Antibody substitutions against a DUF2493 protein

The target is a DUF2493 domain-containing protein from a marine sediment metagenome, possibly a single domain of it: MKVIIAGSRQIMNYQLVSAVISNTLSKYNIQITEIVSGCAGGVDTLGEQWALEHGVKVEPFPALWDDITVPNALIRTNKFGKQYNARAGFQRNEKMAQYGDVLIAVWDGESRGTRDMIKAAKSKNLAVYVYNTSIGG

The starting antibody Fv, with each chain numbered sequentially, is: VH: QVQLQQSGSELVRPGASVKLSCKASGYTYSIALIHWVKQRPGQGLEWIGTIFLLFGTIYYDEKFKNKATLTVDTSSSTAFMQLSSLTSEDSAVYFCTRATYSPSRGLYLDYWGQGTLVTVSA VL: QAVVTQESALTTSPGETVTLTCRSSTGAITKNDYVNWVQEKPDHFFTGLIGDITNRLPGVPARFSGSLIGHKAALTITGAQTEDESVYFCALWIKRVAVFGGGTKLTVL

In silico complex, binder last:
């Protein structure tokens, strides 16, 4: 199964993310063939590290922030004057949900990118497992 | 231009230990790891172990787990391999090589060290 | 323990196409495996060629390509050059273990 690892960019606890991945795969008997990564910071990067340590292939879906020519782009200008597509992250999440089979999300309960990824995965009828770090604290 | 600089050759006695170094230069944007590899004369390449640079996770080949100890000093960007209880079977050239991950290229071995000759002699 | 098998030696001529193969004892090599190709020139001069089965590293000539052929990883040199005479290793990263093949000595006559 193709497993999407997504979550909050400020979560940097590898031991937590690694345990969530391993325990979820074991508990639900998921036979992983690859990790699907949005290539963002935080949980995405920690999922890539987990994949490499376990010899699992990473399928990358980087957001194309600089491609303002895509359909339905929302063009914004950053503080350095450069134009970007503000919807690139959401569009990337839609592509990941179309590609993957399972979502494992490690979420602070607040990240809008992670909320969108969960919504996209549910709309494609993926199996979705959400671990909300704010409930424990 | 070489991005991994290894320490100089070693002549050591049986039963001693030796600590080899591998200094990386340049920038790392995401995930990087160092493999250590042994090559005896006329032989192929033999993997010893791997250290992941971000969190220091280490994997060893089974036959080297009681022979080699991998460490990293992030402040100096230097990986180390200590070989213990040396015998003539440990006489070889030892290489470090870096693998890096990027979304555009995947996981690839981008640089090799020049090798360190270890000679174990009575 | 996994074993990675390569042809021990191959001979080709300048301008010819030659294919080196890499087989794993643990099963078929698929798109989900991490495979690298490395060139060794005299005096232990190692250079990465191909990562992730197909991805040419920066600066590697376009005549080098990586692929899957059946159950094996393959390195193809299209239009071999005399400087391509080298030893070529494949390396697999399998479940936290790296395994190097025995190497293929390519002779270009």
């Amino acid at each position: 199964m193709k497993v999407i690892i997504a979550g909050s960019r400020q979560i940097m606890n590898y031991q937590l993310v690694s345990a969530v991945i391993s325990n979820t795969l074991s508990k639900y008997n998921i036979q992983i063939t690859e990790i699907v990564s949005g290539c963002a910071g935080g949980v995405d990067t920690l999922g890539e590290q987990w994949a490499l340590e376990h010899g699992v292939k990473v399928e990358p879906f980087p957001a194309l922030w600089d491609d303002i020519t895509v359909p339905n782009a929302l063009i914004r200008t950053n503080k350095f004057g450069k134009q970007y597509n503000a919807r690139a992250g959401f569009q990337r999440n839609e592509k990941m949900a179309q590609y993957g089979d399972v979502l494992i999300a490690v979420w602070d309960g607040e990240s809008r990118g992670t909320r969108d990824m969960i919504k996209a995965a549910k709309s494609k009828n993926l199996a979705v497992y959400v671990y909300n770090t704010s409930i424990g604290g | 231009q070489v991005q991994l600089q290894q320490s100089g050759s070693e002549l050591v006695r049986p039963g001693a230990s030796v600590k080899l170094s591998c200094k990386a230069s340049g920038y790392t944007y995401s995930i990087a790891l160092i493999h250590w590899v042994k090559q005896r004369p006329g032989q192929g390449l033999e993997w010893i172990g791997t250290i992941f640079l971000l969190f220091g996770t280490i994997y060893y080949d089974e036959k080297f787990k009681n022979k080699a100890t991998l460490t990293v000093d992030t402040s100096s960007s230097t990986a180390f391999m200590q070989l213990s209880s040396l015998t003539s079977e440990d006489s070889a050239v030892y290489f470090c090589t870096r693998a890096t991950y990027s979304p555009s290229r995947g996981l690839y071995l981008d640089y090799w060290g020049q090798g360190t000759l270890v000679t174990v002699s009575a | 323990q996994a074993v990675v098998t390569q042809e021990s030696a191959l001979t080709t001529s300048p301008g010819e196409t030659v294919t080196l193969t890499c087989r794993s004892s643990t099963g078929a090599i698929t798109k989900n495996d991490y495979v690298n190709w490395v060139q060794e020139k005299p005096d232990h001069f190692f250079t990465g060629l191909i990562g992730d089965i197909t991805n040419r590293l920066p600066g590697v000539p376009a005549r080098f390509s990586g692929s899957l052929i059946g159950h094996k990883a393959a390195l193809t040199i299209t239009g071999a050059q005399t400087e391509d005479e080298s030893v070529y290793f494949c390396a697999l990263w399998i479940k936290r273990v790296a395994v190097f093949g025995g190497g293929t000595k390519l002779t270009v006559l």

Every structure here is computed, and every effect on binding is judged from those models rather than measured.

Problem: How would heavy-chain P103G change the binder's engagement with the target?

Solution: It weakens predicted engagement. Neither the starting design nor the variant settles into a reliable pose, so contacts cannot explain the result. Proline restrains a backbone while glycine frees it, and a looser CDR-H3 is one possible cost. The starting design remains the baseline.

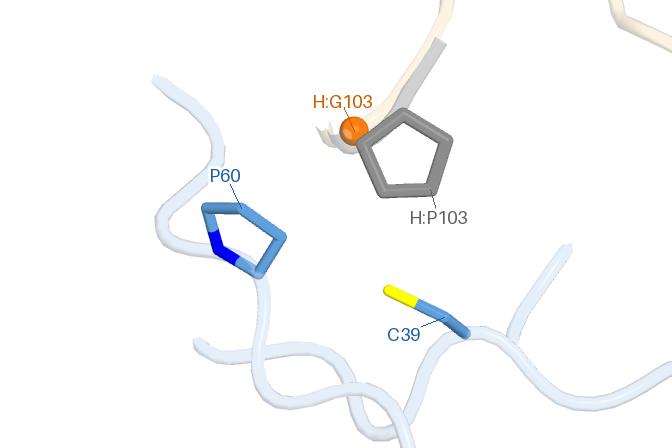
Heavy-chain P103G is shown near target Cys39 and Pro60, with the old side chain in gray, the new one in orange and target residues in blue. Dashes in these pictures mark polar contacts in a single prediction; some don't hold up in repeat predictions, and the text doesn't count them.

Problem: Is light-chain Y34A a neutral change as far as binding goes?

Solution: No, it is predicted to be detrimental. The substitution cuts an aromatic side chain in CDR-L1 down to a methyl group. With no trustworthy pose before or after, we can only suspect that the ring offers useful surface or supports neighboring loops. Tyr34 stays.

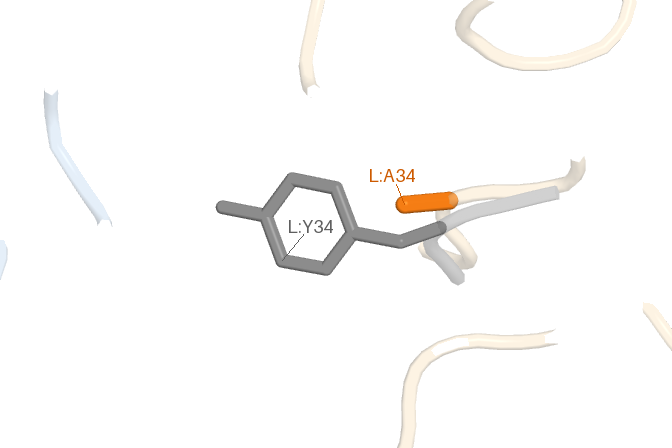
Light-chain Y34A is shown with the old binder laid onto the new pose and no target residue near enough to draw.

Problem: Is the heavy-chain Y59W variant worth pursuing for binding?

Solution: No, it is expected to bind worse. Tryptophan keeps this CDR-H2 position aromatic, but it is bulkier and lacks the tyrosine hydroxyl. The placement of the antibody is still uncertain, so we cannot tell which difference matters. The baseline is unchanged.

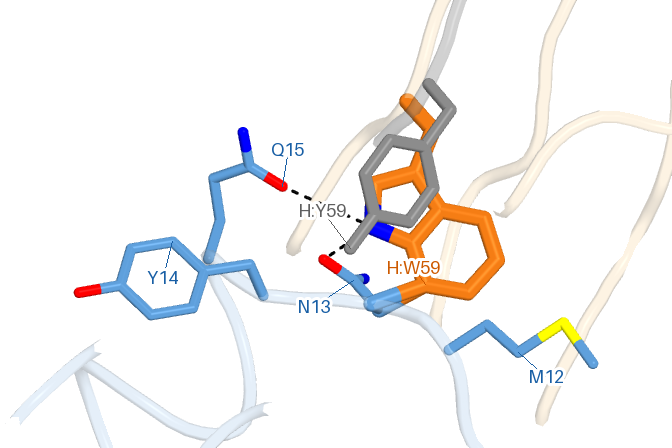
Heavy-chain Y59W is shown near target Met12, Asn13, Tyr14 and Gln15, with the old binder laid onto the new pose.

Problem: Does heavy-chain S104T help, hurt or make no difference?

Solution: It helps, by prediction. The complex now has a credible pose, in which Thr104 of CDR-H3 rests against Pro60 on a target strand. Threonine keeps the hydroxyl of serine and adds a methyl group, a reasonable partner for the nonpolar proline ring. Its branching may also steady the loop. S104T enters the baseline.

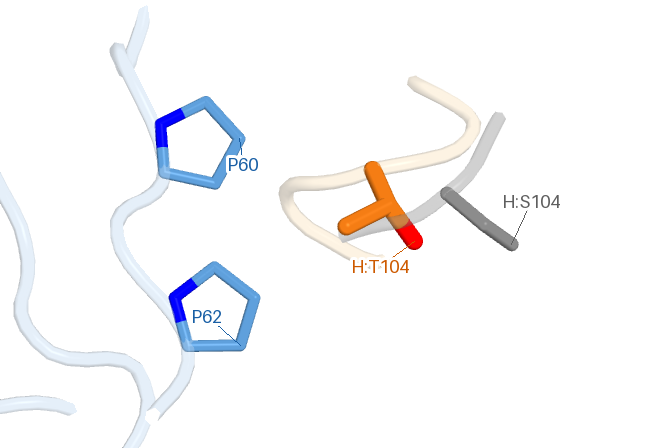
Heavy-chain S104T is shown with target Pro60 and Pro62.

Problem: What is the binding outcome of light-chain R96T?

Solution: The models show no meaningful shift. Arg96 in CDR-L3 lies against Glu53 and hydrogen-bonds to His54, both on a target helix. Threonine keeps the contact with Glu53 but gives up the hydrogen bond and the positive charge. That bond apparently contributes little on balance, perhaps because water can satisfy the same groups. With nothing gained, the baseline keeps Arg96.

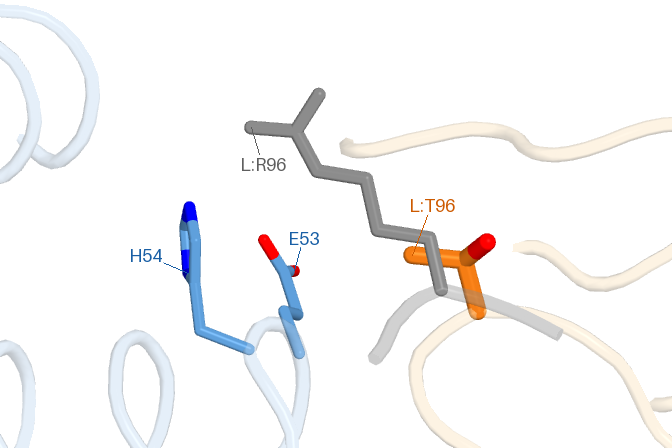
Light-chain R96T is shown with target Glu53 and His54.

Problem: What would heavy-chain L107F do to engagement with the target?

Solution: It greatly weakens predicted engagement. In the baseline, Leu107 of CDR-H3 meets the target's helical Leu52, a natural pairing of aliphatic side chains. With phenylalanine, the pose is no longer dependable. Both residues are hydrophobic, so the likely problem is fitting a larger, flat ring where leucine sits. Leu107 is retained.

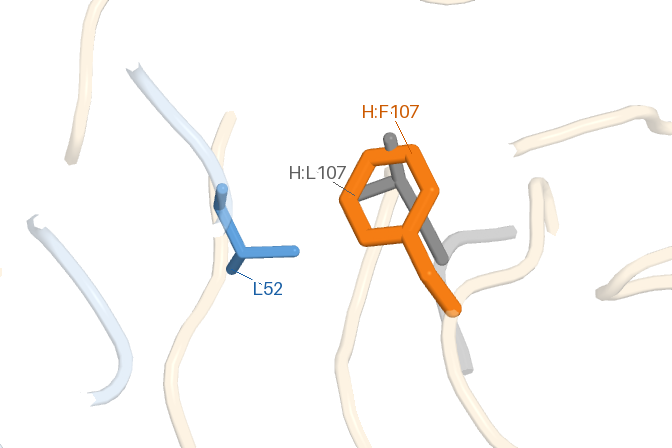
Heavy-chain L107F is shown with target Leu52.

Problem: Is heavy-chain P103V neutral for binding?

Solution: No, the prediction is that it is detrimental. In the current baseline, Pro103 nestles against target Cys39, Glu48 and Pro60, where a loop, a helix and a strand come together. The valine variant has no convincing pose. Valine is similar in size and nonpolar, but like glycine it lacks the ring that closes onto the backbone, which suggests that loop geometry matters here. Proline stays.

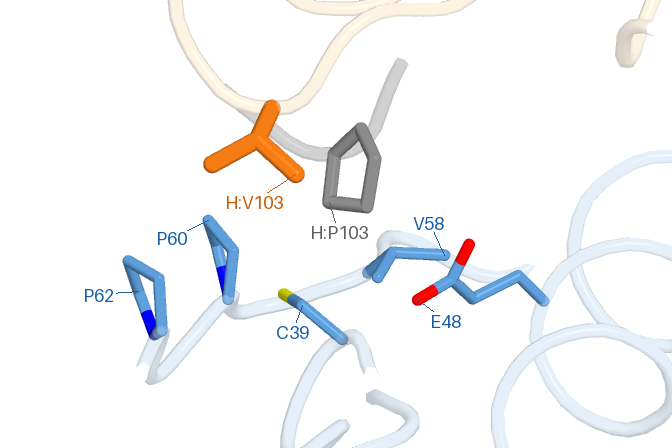
Heavy-chain P103V is shown with target Cys39, Glu48, Val58, Pro60 and Pro62.

Problem: Does the heavy-chain F52W variant deserve pursuing for binding?

Solution: No, it is predicted to bind far worse. Phe52 in CDR-H2 lies across target Gln49 and Glu53, one helical turn apart, where a flat ring can cover the hydrocarbon portions of polar side chains. With tryptophan, the antibody cannot be placed with confidence. The larger indole may simply not fit against this helix, and we keep Phe52.

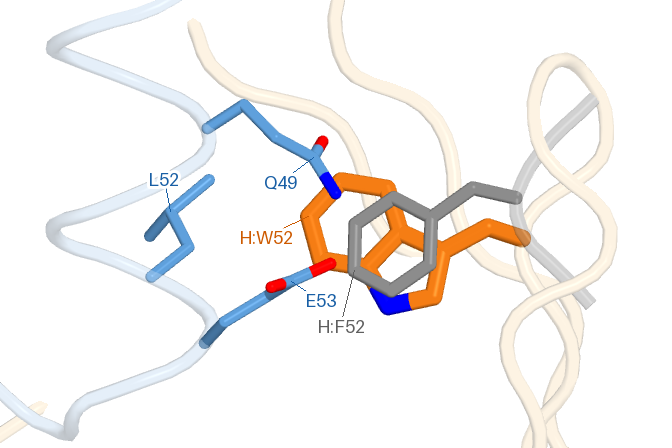
Heavy-chain F52W is shown with target Gln49, Leu52 and Glu53.

Problem: How would you rate light-chain Y34F: helpful, harmful or neutral?

Solution: It is predicted to help. Tyr34 touches target Leu52, Gly55, Val56 and Lys57, and hydrogen-bonds to the backbone of Val56. Phenylalanine loses both the bond and the Val56 contact while staying against Leu52, Gly55 and Lys57.

A lost hydrogen bond can thus accompany a gain. The hydroxyl may cost more to strip of water than its bond repays, or it may hold the ring in a less favorable position. Together with the earlier alanine result, this points to the ring as the useful part. Y34F joins S104T in the baseline.

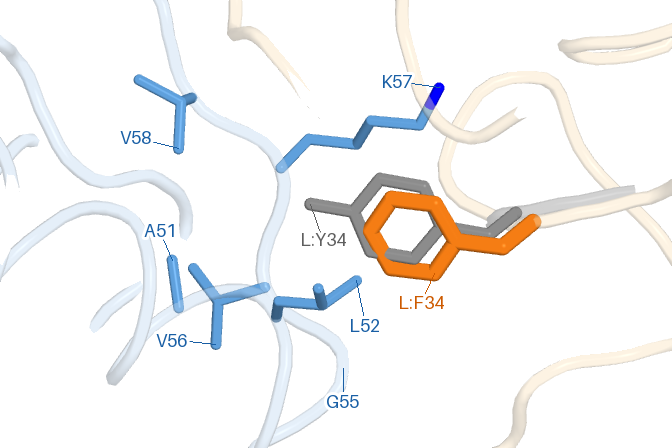
Light-chain Y34F is shown with target Leu52, Gly55, Val56 and Lys57 among the residues drawn.

Problem: What binding outcome follows from heavy-chain L107V?

Solution: A large reduction is predicted. Leu107 again starts in contact with target Leu52, and the variant again lacks a reliable pose. Valine is shorter and branches closer to the backbone, so it may fall short or distort CDR-H3. Since both a larger and a smaller hydrophobic residue fare badly, the position seems to need leucine's particular shape. The baseline keeps it.

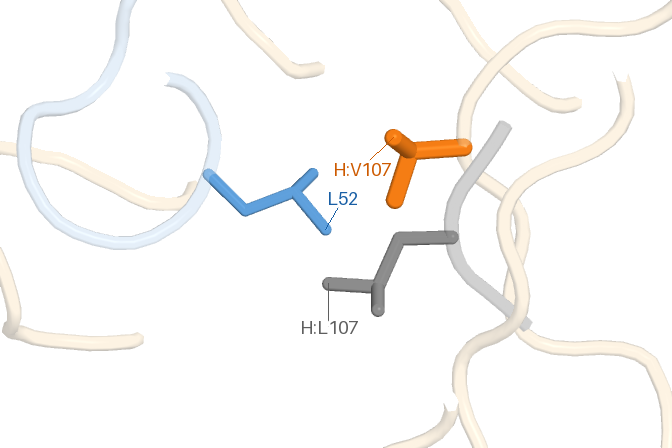
Heavy-chain L107V is shown with target Leu52.

Problem: How would heavy-chain P103L alter the binder's engagement?

Solution: It sharply weakens engagement in the models. Pro103 now contacts target Val58 as well as Cys39, Glu48 and Pro60, whereas leucine leaves the pose unresolved. Glycine, valine and leucine span a range of sizes, yet each falls behind proline. The simplest inference is that its compact ring and restrained backbone suit this site, with leucine possibly adding crowding. Pro103 remains.

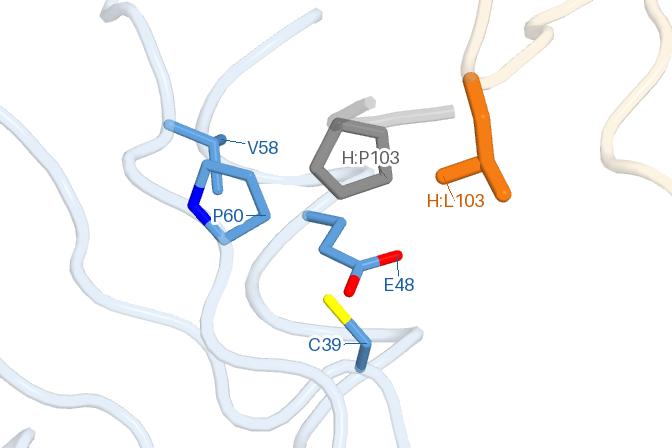
Heavy-chain P103L is shown with target Cys39, Glu48, Val58 and Pro60, the variant laid onto the earlier design's pose.

Problem: As far as binding goes, is light-chain K95F a neutral change?

Solution: No, it is predicted to be strongly detrimental. Lys95 in CDR-L3 leans on target His54, and phenylalanine does too, but neighboring light-chain Arg96 loses its contact with target Glu53. A rigid ring may shift the loop, and removing a positive charge near that glutamate may add to the cost. The modest contact change does not fully explain so large a drop. Lys95 stays.

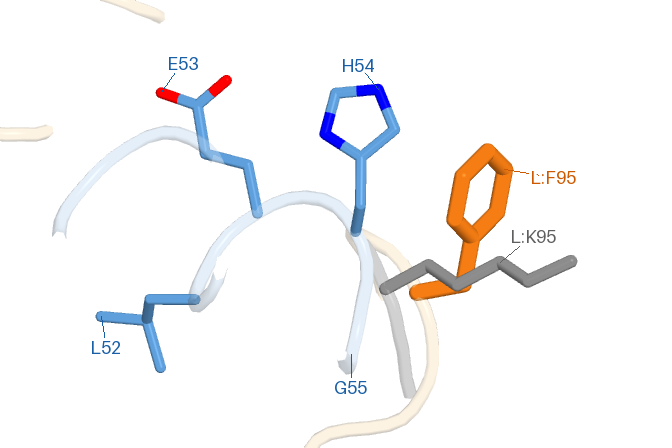
Light-chain K95F is shown with target Leu52, Glu53, His54 and Gly55.

Problem: Is the heavy-chain Y59G variant one to pursue for binding?

Solution: No, its computed binding is far worse. Tyr59 both lies against target Glu53 and hydrogen-bonds to it. Glycine removes the whole side chain, and no dependable pose remains. Tryptophan also fared worse, though in the starting design, so tyrosine's combination of ring size and hydroxyl probably suits this spot. Neither variant isolates the hydrogen bond. Tyr59 is retained.

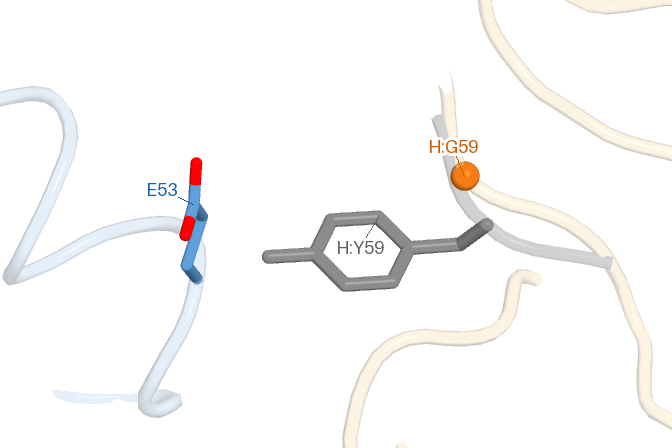
Heavy-chain Y59G is shown with target Glu53, the variant laid onto the earlier design's pose.

Problem: Does heavy-chain F55T help, hurt or leave binding alone?

Solution: It helps greatly, according to the prediction. Phe55 in CDR-H2 contacts target Met12, Tyr14, Leu46 and Gln49. Threonine gives up Met12 and Leu46, stays against Tyr14 and Gln49, and forms a hydrogen bond to Gln49. Its neighbors adjust too: heavy-chain Leu54 now reaches Met12, and heavy-chain Thr57 also hydrogen-bonds to Gln49.

The smaller residue plausibly lets the loop settle so that its hydroxyls meet the glutamine's amide while leucine takes over the methionine contact. The benefit may therefore belong to the whole rearrangement. F55T is carried into the baseline.

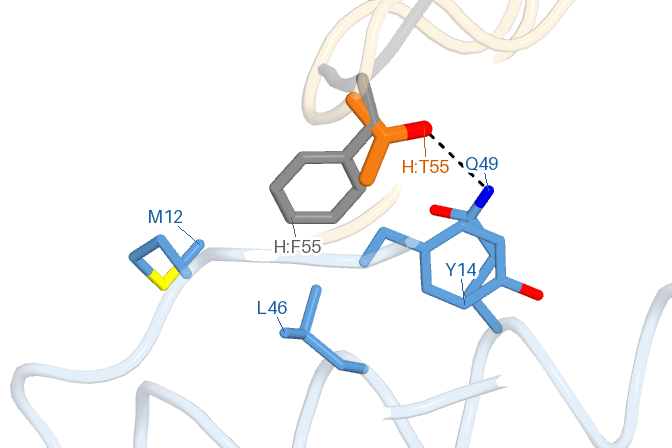
Heavy-chain F55T is shown with target Met12, Tyr14, Leu46 and Gln49.

The best design overall combines heavy-chain S104T and F55T with light-chain Y34F. It has a confidently modelled interface and is predicted to bind far better than the start.

Its sequence is: VH: QVQLQQSGSELVRPGASVKLSCKASGYTYSIALIHWVKQRPGQGLEWIGTIFLLTGTIYYDEKFKNKATLTVDTSSSTAFMQLSSLTSEDSAVYFCTRATYSPTRGLYLDYWGQGTLVTVSA VL: QAVVTQESALTTSPGETVTLTCRSSTGAITKNDFVNWVQEKPDHFFTGLIGDITNRLPGVPARFSGSLIGHKAALTITGAQTEDESVYFCALWIKRVAVFGGGTKLTVL

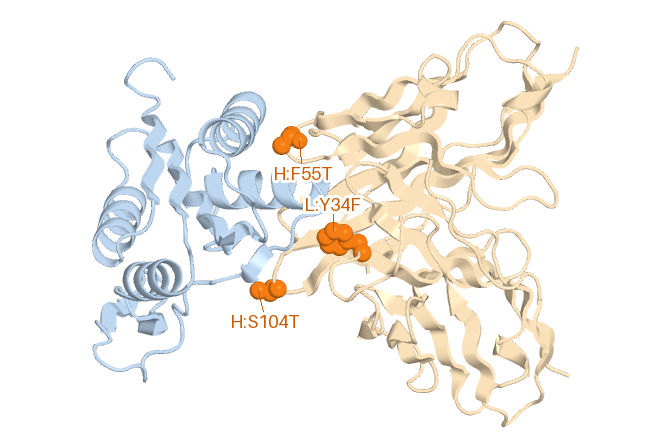
The whole final complex is shown with the target in pale blue, the binder in pale orange and the side chains that differ from the start as orange spheres.

What does this target want from a binder? The predictions favor covering its helix from Thr45 to His54. Target Leu52 draws aromatic rings from heavy-chain Phe52 and Tyr101 and light-chain Phe34 and Trp93, with Trp93 also hydrogen-bonding to its backbone. Target Gln49 suits small hydroxyl-bearing side chains, heavy-chain Thr55 and Thr57, while Glu53 pairs with heavy-chain Tyr59. On the flanks, heavy-chain Ile31 covers Thr45, Glu48 and Gln49, and Leu54 covers Met12.

Around target Val58 and Pro60, the models prefer compact residues, heavy-chain Pro103 and Thr104. Near target His54 they favor light-chain lysine over phenylalanine at 95, while light-chain 96 accepts either arginine or threonine. They also favor keeping heavy-chain Leu107, although its direct contact with Leu52 is absent from the final model.

The predictions argue against replacing heavy-chain Pro103 or Tyr59, resizing heavy-chain Leu107, enlarging heavy-chain Phe52 or removing the ring at light-chain 34. Throughout, they favor side chains that fit over added bulk, and a hydrogen bond is worth judging by its setting.